Client: The target is RNA pyrophosphohydrolase from Pseudomonadota.

Target sequence: MTDAADLPYRRNVGAMLFNAQGRILIGRRTDQPGAGGPLDGGVWQCPQGGIDADEDPEEAVLRELREEIGTDRAVIMGARPDWLTYDLPAALIGRALGGRYRGQTQKWFALRFTGQDSDIRLDDQQPPEFDAWQWIDLPSLPERNVGFKRDIYRTLVRDFARFSQPA

Starting binder: MILLARRDYDNGSSTELYREDGKYIVRIDGEDYPLTAESDDDLHVEYVADGEISAEDIKAVARDLLAQAAEEAQ

Here is the predicted structure of the unmutated complex.
């Protein structure tokens, strides 16, 4: 059995995508309980995904928006200077993230959405990452996410609060 | 809640299996994931709030802990 310390971190980008009202986009995971059901159920997250080999993080975050929500009509407003790195719980190493990683190291961007809500399409990627989307107030984000990642989301709320002002 | 099984990991991480009100609860690092069971082979995760793990991941942890509980009862 491979020791957890021998597995790499998965390089990842995340998108805090702000609309003109200063709210952020979240999507409901298709691969979690509650998918396809009432909008007050299911598991919701910001768009995020792995960085391809030789891809810059800025390229990756726009590609993930295209893949996950069907549009990259967005302008990068900023990013955290440091990557957020976390280990998976030990019970999930070898299971979660395809069993190949000990955790993730994430570069997070703030972006301004420059399109219309009608530009958002969840079915451009097959299979789709999300089956529903919505705009939420930034401070509500940690309440949608629990477990080992809750502190990450609290950090993101603090660090990205300056971008939540209406345009 | 009745504790059925617990596994501790070297990094301070833990998993626990509880029985409560006709359901199982898998606790991973203090976070609870309720499951119902129609049989030992037919587990259903009620919700997972962490977008990094899947219902199948939770069921795999549950099955490991159920097997451990059965061995310890012998």

Every structure and binding outcome here is computed, and nothing has been measured.

The first step mutates the binder's glutamate 31 to aspartate and alanine 60 to glycine. What happens?

Consultant: The pair is predicted to be beneficial and becomes the template, our best design so far. The starting binder has no reliable placement on the target. Now Asp31, in the fourth strand, rests against the target's Gly147 and hydrogen-bonds to the backbone of Phe148, while Gly60, in the helix, grazes the target's Arg95. Smaller residues may allow a closer approach, but either mutation could be responsible.

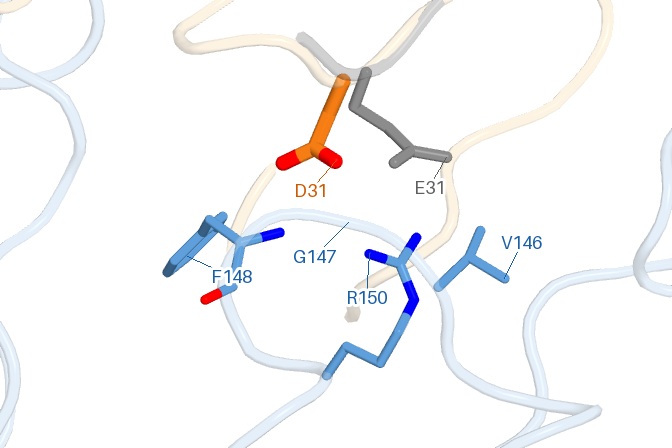
Binder glutamate 31 to aspartate near target Gly147, Phe148 and Arg150, with the old side chain gray, the new one orange and target residues blue. Throughout, dashed lines are the polar contacts of just the one model drawn; the text goes by what most predictions agree on, which may be fewer bonds.

Client: What about glycine 60 back to alanine, with aspartate 64 to methionine?

Consultant: That is computed to be strongly unfavorable, so the template stays. The binder's Asp64 forms a salt bridge with the target's Arg95, which uncharged methionine cannot replace, and the complex is no longer predicted with confidence. An added methyl at 60 might also crowd that arginine.

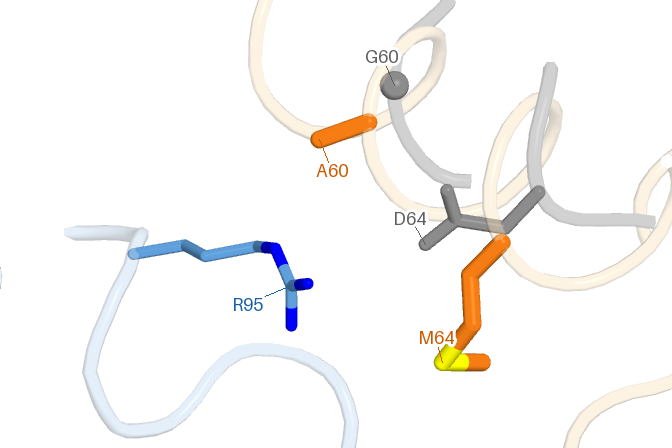
Binder glycine 60 to alanine and aspartate 64 to methionine, with target Arg95.

Client: And glutamate 46 to glutamine, with glycine 51 to valine?

Consultant: Together they are predicted to be neutral, and neither is kept. Both lie in a binder loop. Position 46 only skims the target around Pro33 and Ala35 in either form. Val51 keeps glycine's backbone hydrogen bond to the target's Arg29 and adds packing on Gln45, to no evident advantage.

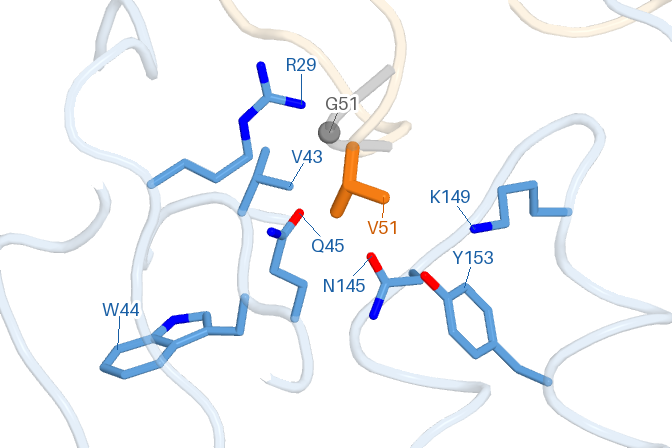
Binder glycine 51 to valine, with target Arg29, Val43 and Gln45.

Client: Suppose we mutate glutamate 46 to arginine and aspartate 64 to asparagine.

Consultant: This step is predicted to be highly deleterious and is discarded. The model cannot place the binder reliably. Asparagine has aspartate's shape but lacks the charge for a salt bridge with the target's Arg95. Both steps removing Asp64 fare badly, which suggests that charge matters, although reversing the charge at 46 could contribute.

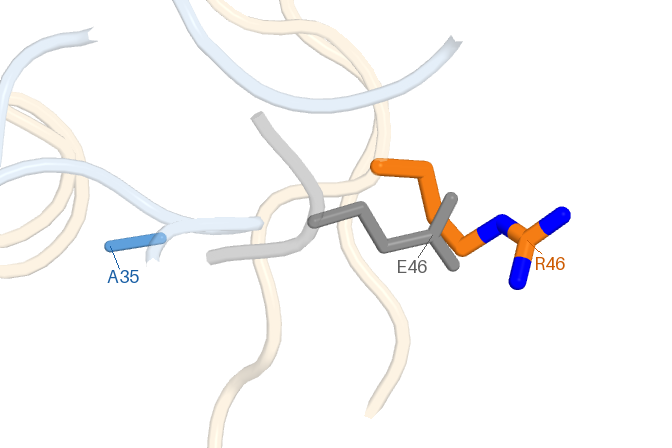
Binder glutamate 46 to arginine, with target Ala35.

Client: How does valine 61 to threonine fare alone?

Consultant: It is computed to be unfavorable, so valine stays. In the binder's helix, Val61 packs against the target's Arg95, whereas threonine leaves the docking uncertain. Trading a methyl for a hydroxyl barely alters size, so this spot probably needs a nonpolar surface.

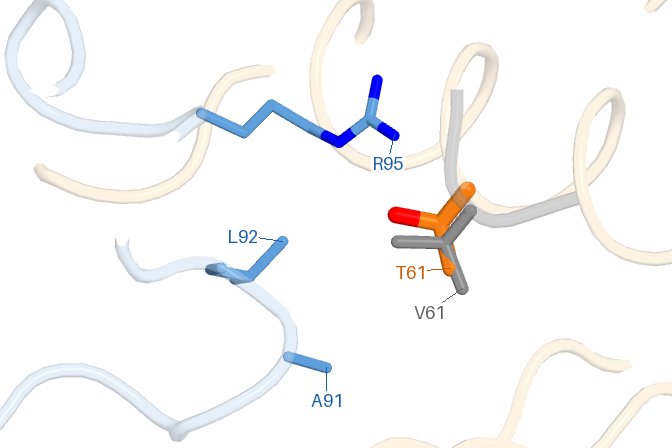
Binder valine 61 to threonine, with target Ala91, Leu92 and Arg95.

Client: What do alanine 49 to phenylalanine and aspartate 50 to glutamate do?

Consultant: They are computed to be favorable, and both enter the template. In the binder's loop, Ala49 touches the target's Val146, while the larger ring also covers Gly147. Glu50 retains aspartate's packing on the target's Phe148 and Lys149, and hydrogen-bonds to the backbone of Gly147 and Phe148, presumably through its longer reach. The binder's Gly51 also gains a backbone hydrogen bond to the target's Gln32.

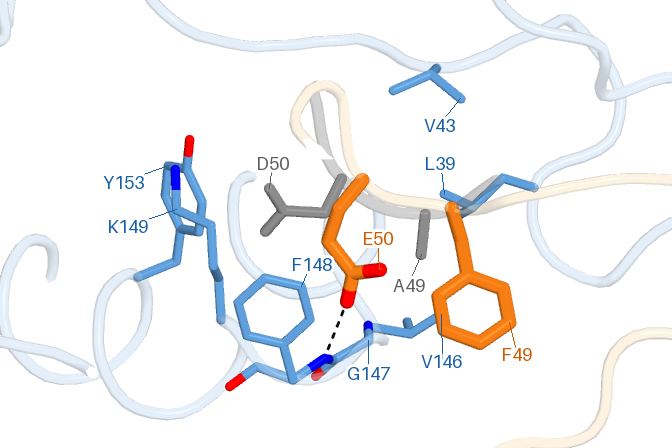
Binder alanine 49 to phenylalanine and aspartate 50 to glutamate, with target Val146 through Lys149.

Client: Consider tyrosine 9 to phenylalanine, with valine 61 to isoleucine.

Consultant: The combination is predicted to be deleterious and is dropped. Either ring at 9, in the first strand, lies against the target's Ala90 and Ala91. Val61 now contacts the target's Ala91 and Arg95, but Ile61 keeps only Arg95, and the binder's Ile28 loses the target's Leu92. Extra bulk may push the surfaces apart, though losing tyrosine's hydroxyl could also matter.

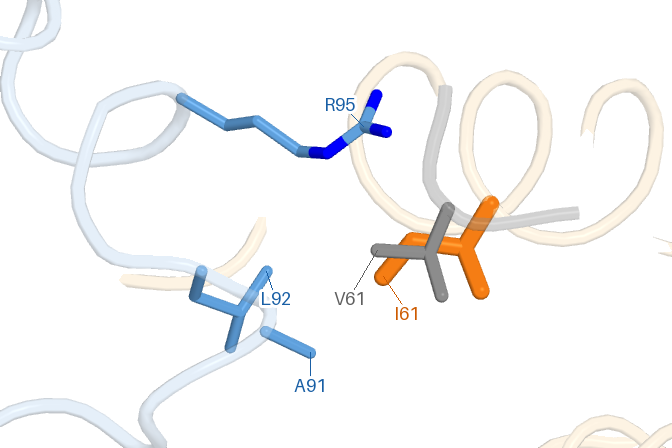
Binder valine 61 to isoleucine, with target Ala91, Leu92 and Arg95.

Client: What about glutamate 52 to aspartate?

Consultant: The effect is predicted to be neutral, leaving the template unchanged. At this loop position, both acids hydrogen-bond to the target's Tyr86 and Gln104, pack on Leu97 and form a salt bridge with Lys149. The binder's Glu50 also picks up a bridge to that lysine. The carboxylate seems to matter more than chain length.

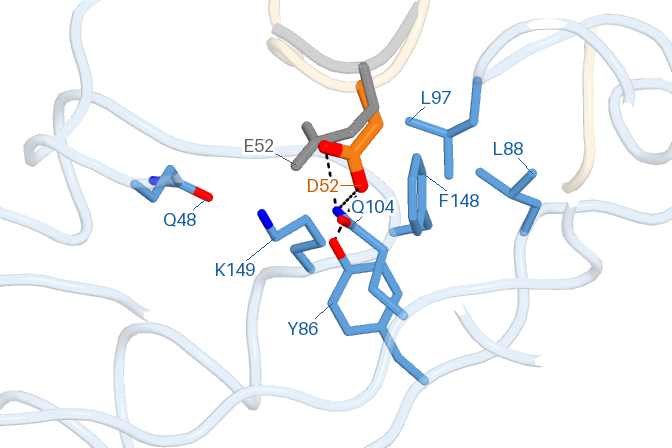
Binder glutamate 52 to aspartate, with target Tyr86, Leu97, Gln104 and Lys149.

Client: And returning phenylalanine 49 to alanine?

Consultant: The reversal is computed to be unfavorable, so Phe49 remains. Packing on the target's Val146 and Gly147 fades to a light touch. The binder's Tyr47 also loses the target's Gly34, and Gly51 loses its hydrogen bond to Gln32. This isolates a contribution from the ring, which may steady the surrounding loop.

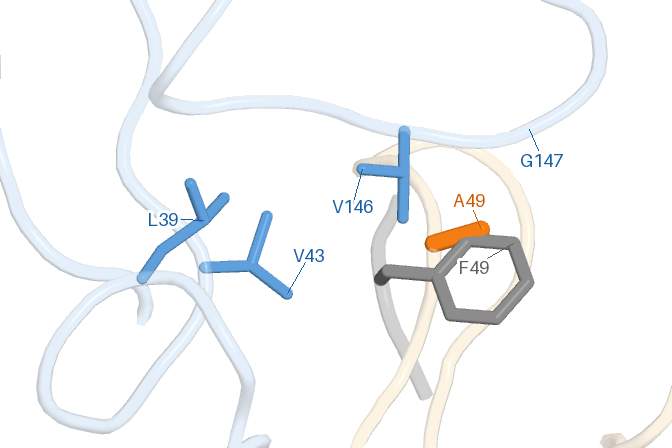
Binder phenylalanine 49 to alanine, with target Val146 and Gly147.

Client: Does threonine 15 to serine change anything?

Consultant: It is predicted to be beneficial and is carried forward. Thr15, in the binder's second strand, packs against the target's Ala91, which serine only brushes. Reduced contact does not itself explain the gain, though removing a methyl might ease crowding.

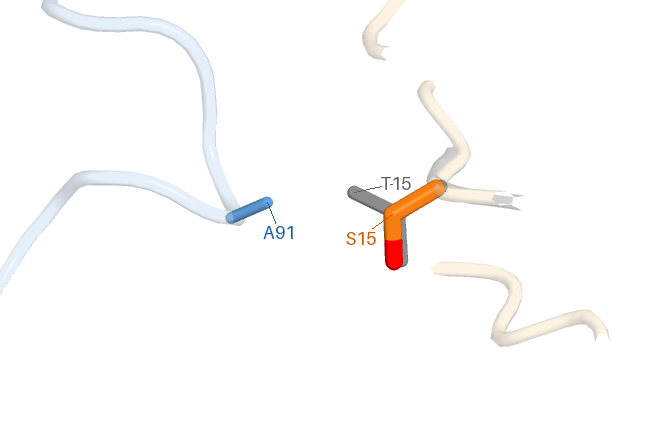
Binder threonine 15 to serine, with target Ala91.

Client: How about isoleucine 53 to valine, with glutamate 71 to arginine?

Consultant: This pair is computed to be favorable and updates the template. Like isoleucine, the loop's Val53 packs on the target's Leu92 and Phe148 and hydrogen-bonds through its backbone to Gln32. Neither helix residue at 71 makes lasting target contact. The binder's Val48 gains packing on the target's Pro33, but the contacts cannot tell us which mutation helps.

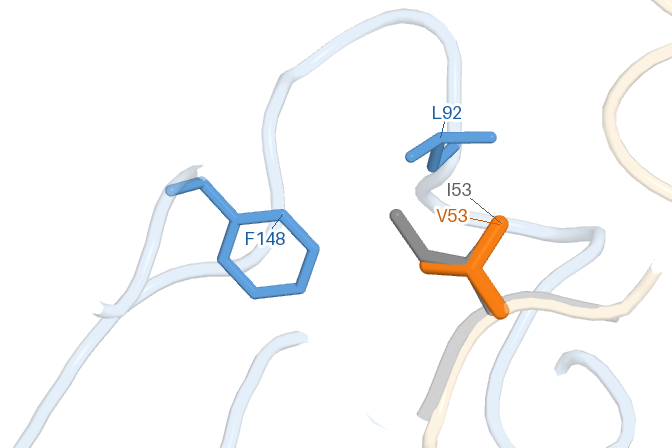
Binder isoleucine 53 to valine, with target Leu92 and Phe148.

Client: What follows from phenylalanine 49 to tryptophan and valine 61 to asparagine?

Consultant: They are predicted to be severely deleterious, and neither is retained. Trp49 keeps the target's Val146 but exchanges Gly147 for Pro38 and Leu39, while the binder's Glu50 loses a hydrogen bond to the backbone of the target's Lys149. Polar Asn61 scarcely reaches the target's Ala91 and Arg95, where valine packs. That fits the threonine result, although tryptophan may share the blame.

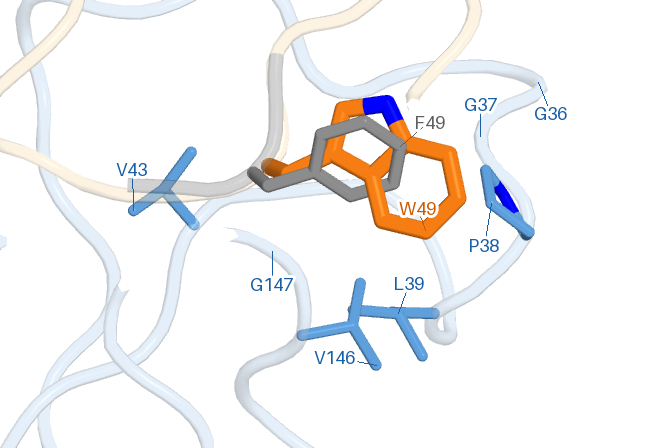
Binder phenylalanine 49 to tryptophan, with target Pro38, Leu39, Val146 and Gly147.

Client: And tyrosine 47 to valine, with valine 53 to alanine?

Consultant: Those mutations are computed to be very unfavorable, so the template holds. No dependable binding arrangement emerges. In the template, the binder's Tyr47 rests on the target's Gly37, and Val53 meets Leu92 and Phe148. Shrinking both probably removes too much packing surface, but their effects cannot be separated.

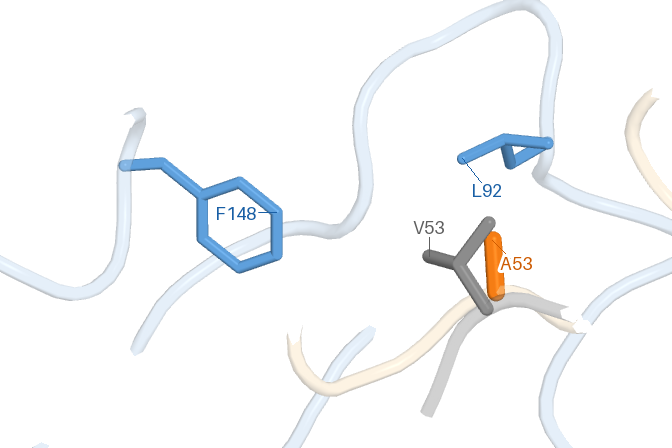
Binder valine 53 to alanine, with target Leu92 and Phe148.

Client: What does glutamate 52 to aspartate do in the current template?

Consultant: Again it is predicted to be neutral, and Glu52 stays. The links to the target's Tyr86, Gln104 and Lys149 survive. The binder's Glu50 swaps its hydrogen bond to Lys149's backbone for a salt bridge, and both Phe49 and Glu50 lose the target's Gly147. These shifts may offset each other.

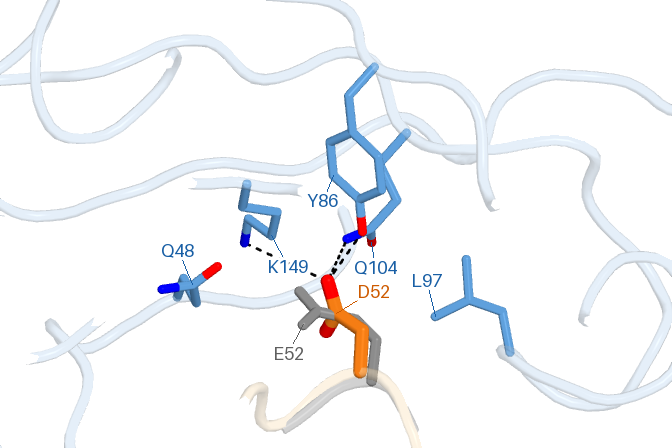
Binder glutamate 52 to aspartate, with target Tyr86, Gln104 and Lys149.

Client: What about asparagine 11 to isoleucine, with glutamate 50 to glutamine?

Consultant: The step is predicted to be beneficial, and both are kept. Loop residue 11 gives up a faint contact with the target's Ala90. Gln50 still packs on the target's Phe148 and Lys149, but its hydrogen bond goes to the backbone of Val146 instead of Lys149. An amide can donate to a backbone carbonyl, which might help. However, the binder's Tyr47 and Val48 lose the target's Gly37 and Pro33, so the gain is not clearly explained.

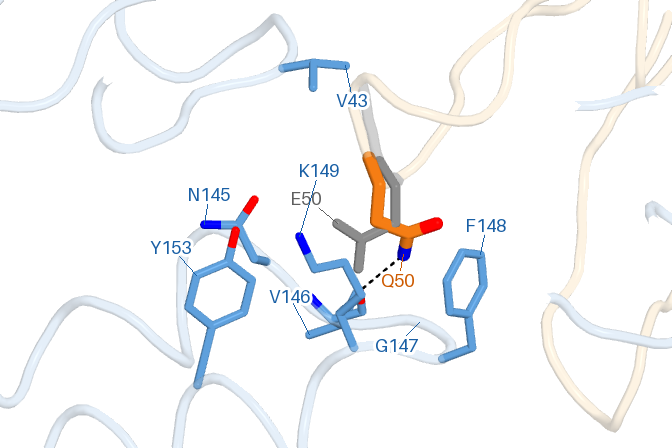
Binder glutamate 50 to glutamine, with target Val146, Phe148 and Lys149.

Client: Which design is best overall?

Consultant: This latest template, which is predicted to be far better than the start and has a confidently modelled interface.

Final binder: MILLARRDYDIGSSSELYREDGKYIVRIDGDDYPLTAESDDDLHVEYVFQGEVSAEDIKGVARDLLAQAAREAQ

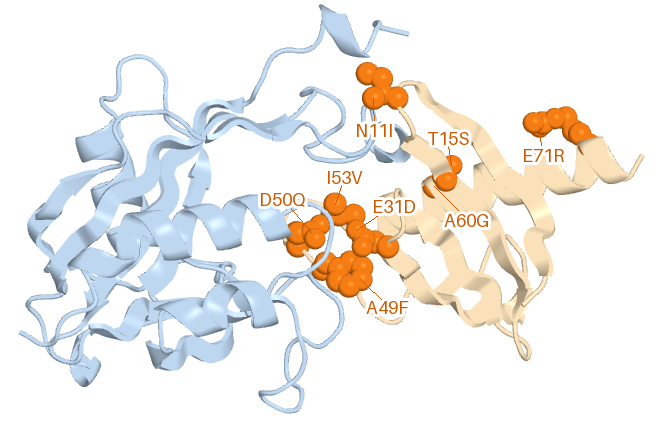
The whole final complex, with the target pale blue, the binder pale orange and side chains that differ from the start as orange spheres.

Client: So what does this target want from a binder?

Consultant: The predictions favor acids facing its positive residues: Asp31 at Arg150, Asp64 at Arg95, and either glutamate or aspartate at 52, reaching Lys149, Tyr86 and Gln104.

They also favor closely fitted nonpolar side chains. The binder's Phe49 covers the target's Val146 and Gly147, Val53 meets Leu92 and Phe148, and Val61 meets Ala91 and Arg95, with Tyr9 and Ile28 packing along the target's Pro89 to Leu92. The binder's Gln50 hydrogen-bonds to the target's backbone, while the backbones of Gly51 and Val53 engage the target's Gln32. Small residues appear to suit binder positions 15 and 60.

The predictions argue most directly against alanine at 49 and a polar residue at 61. Removing the charge at 64, enlarging 49 or 61, and shrinking 47 and 53 also look risky, though those mutations appear only in pairs.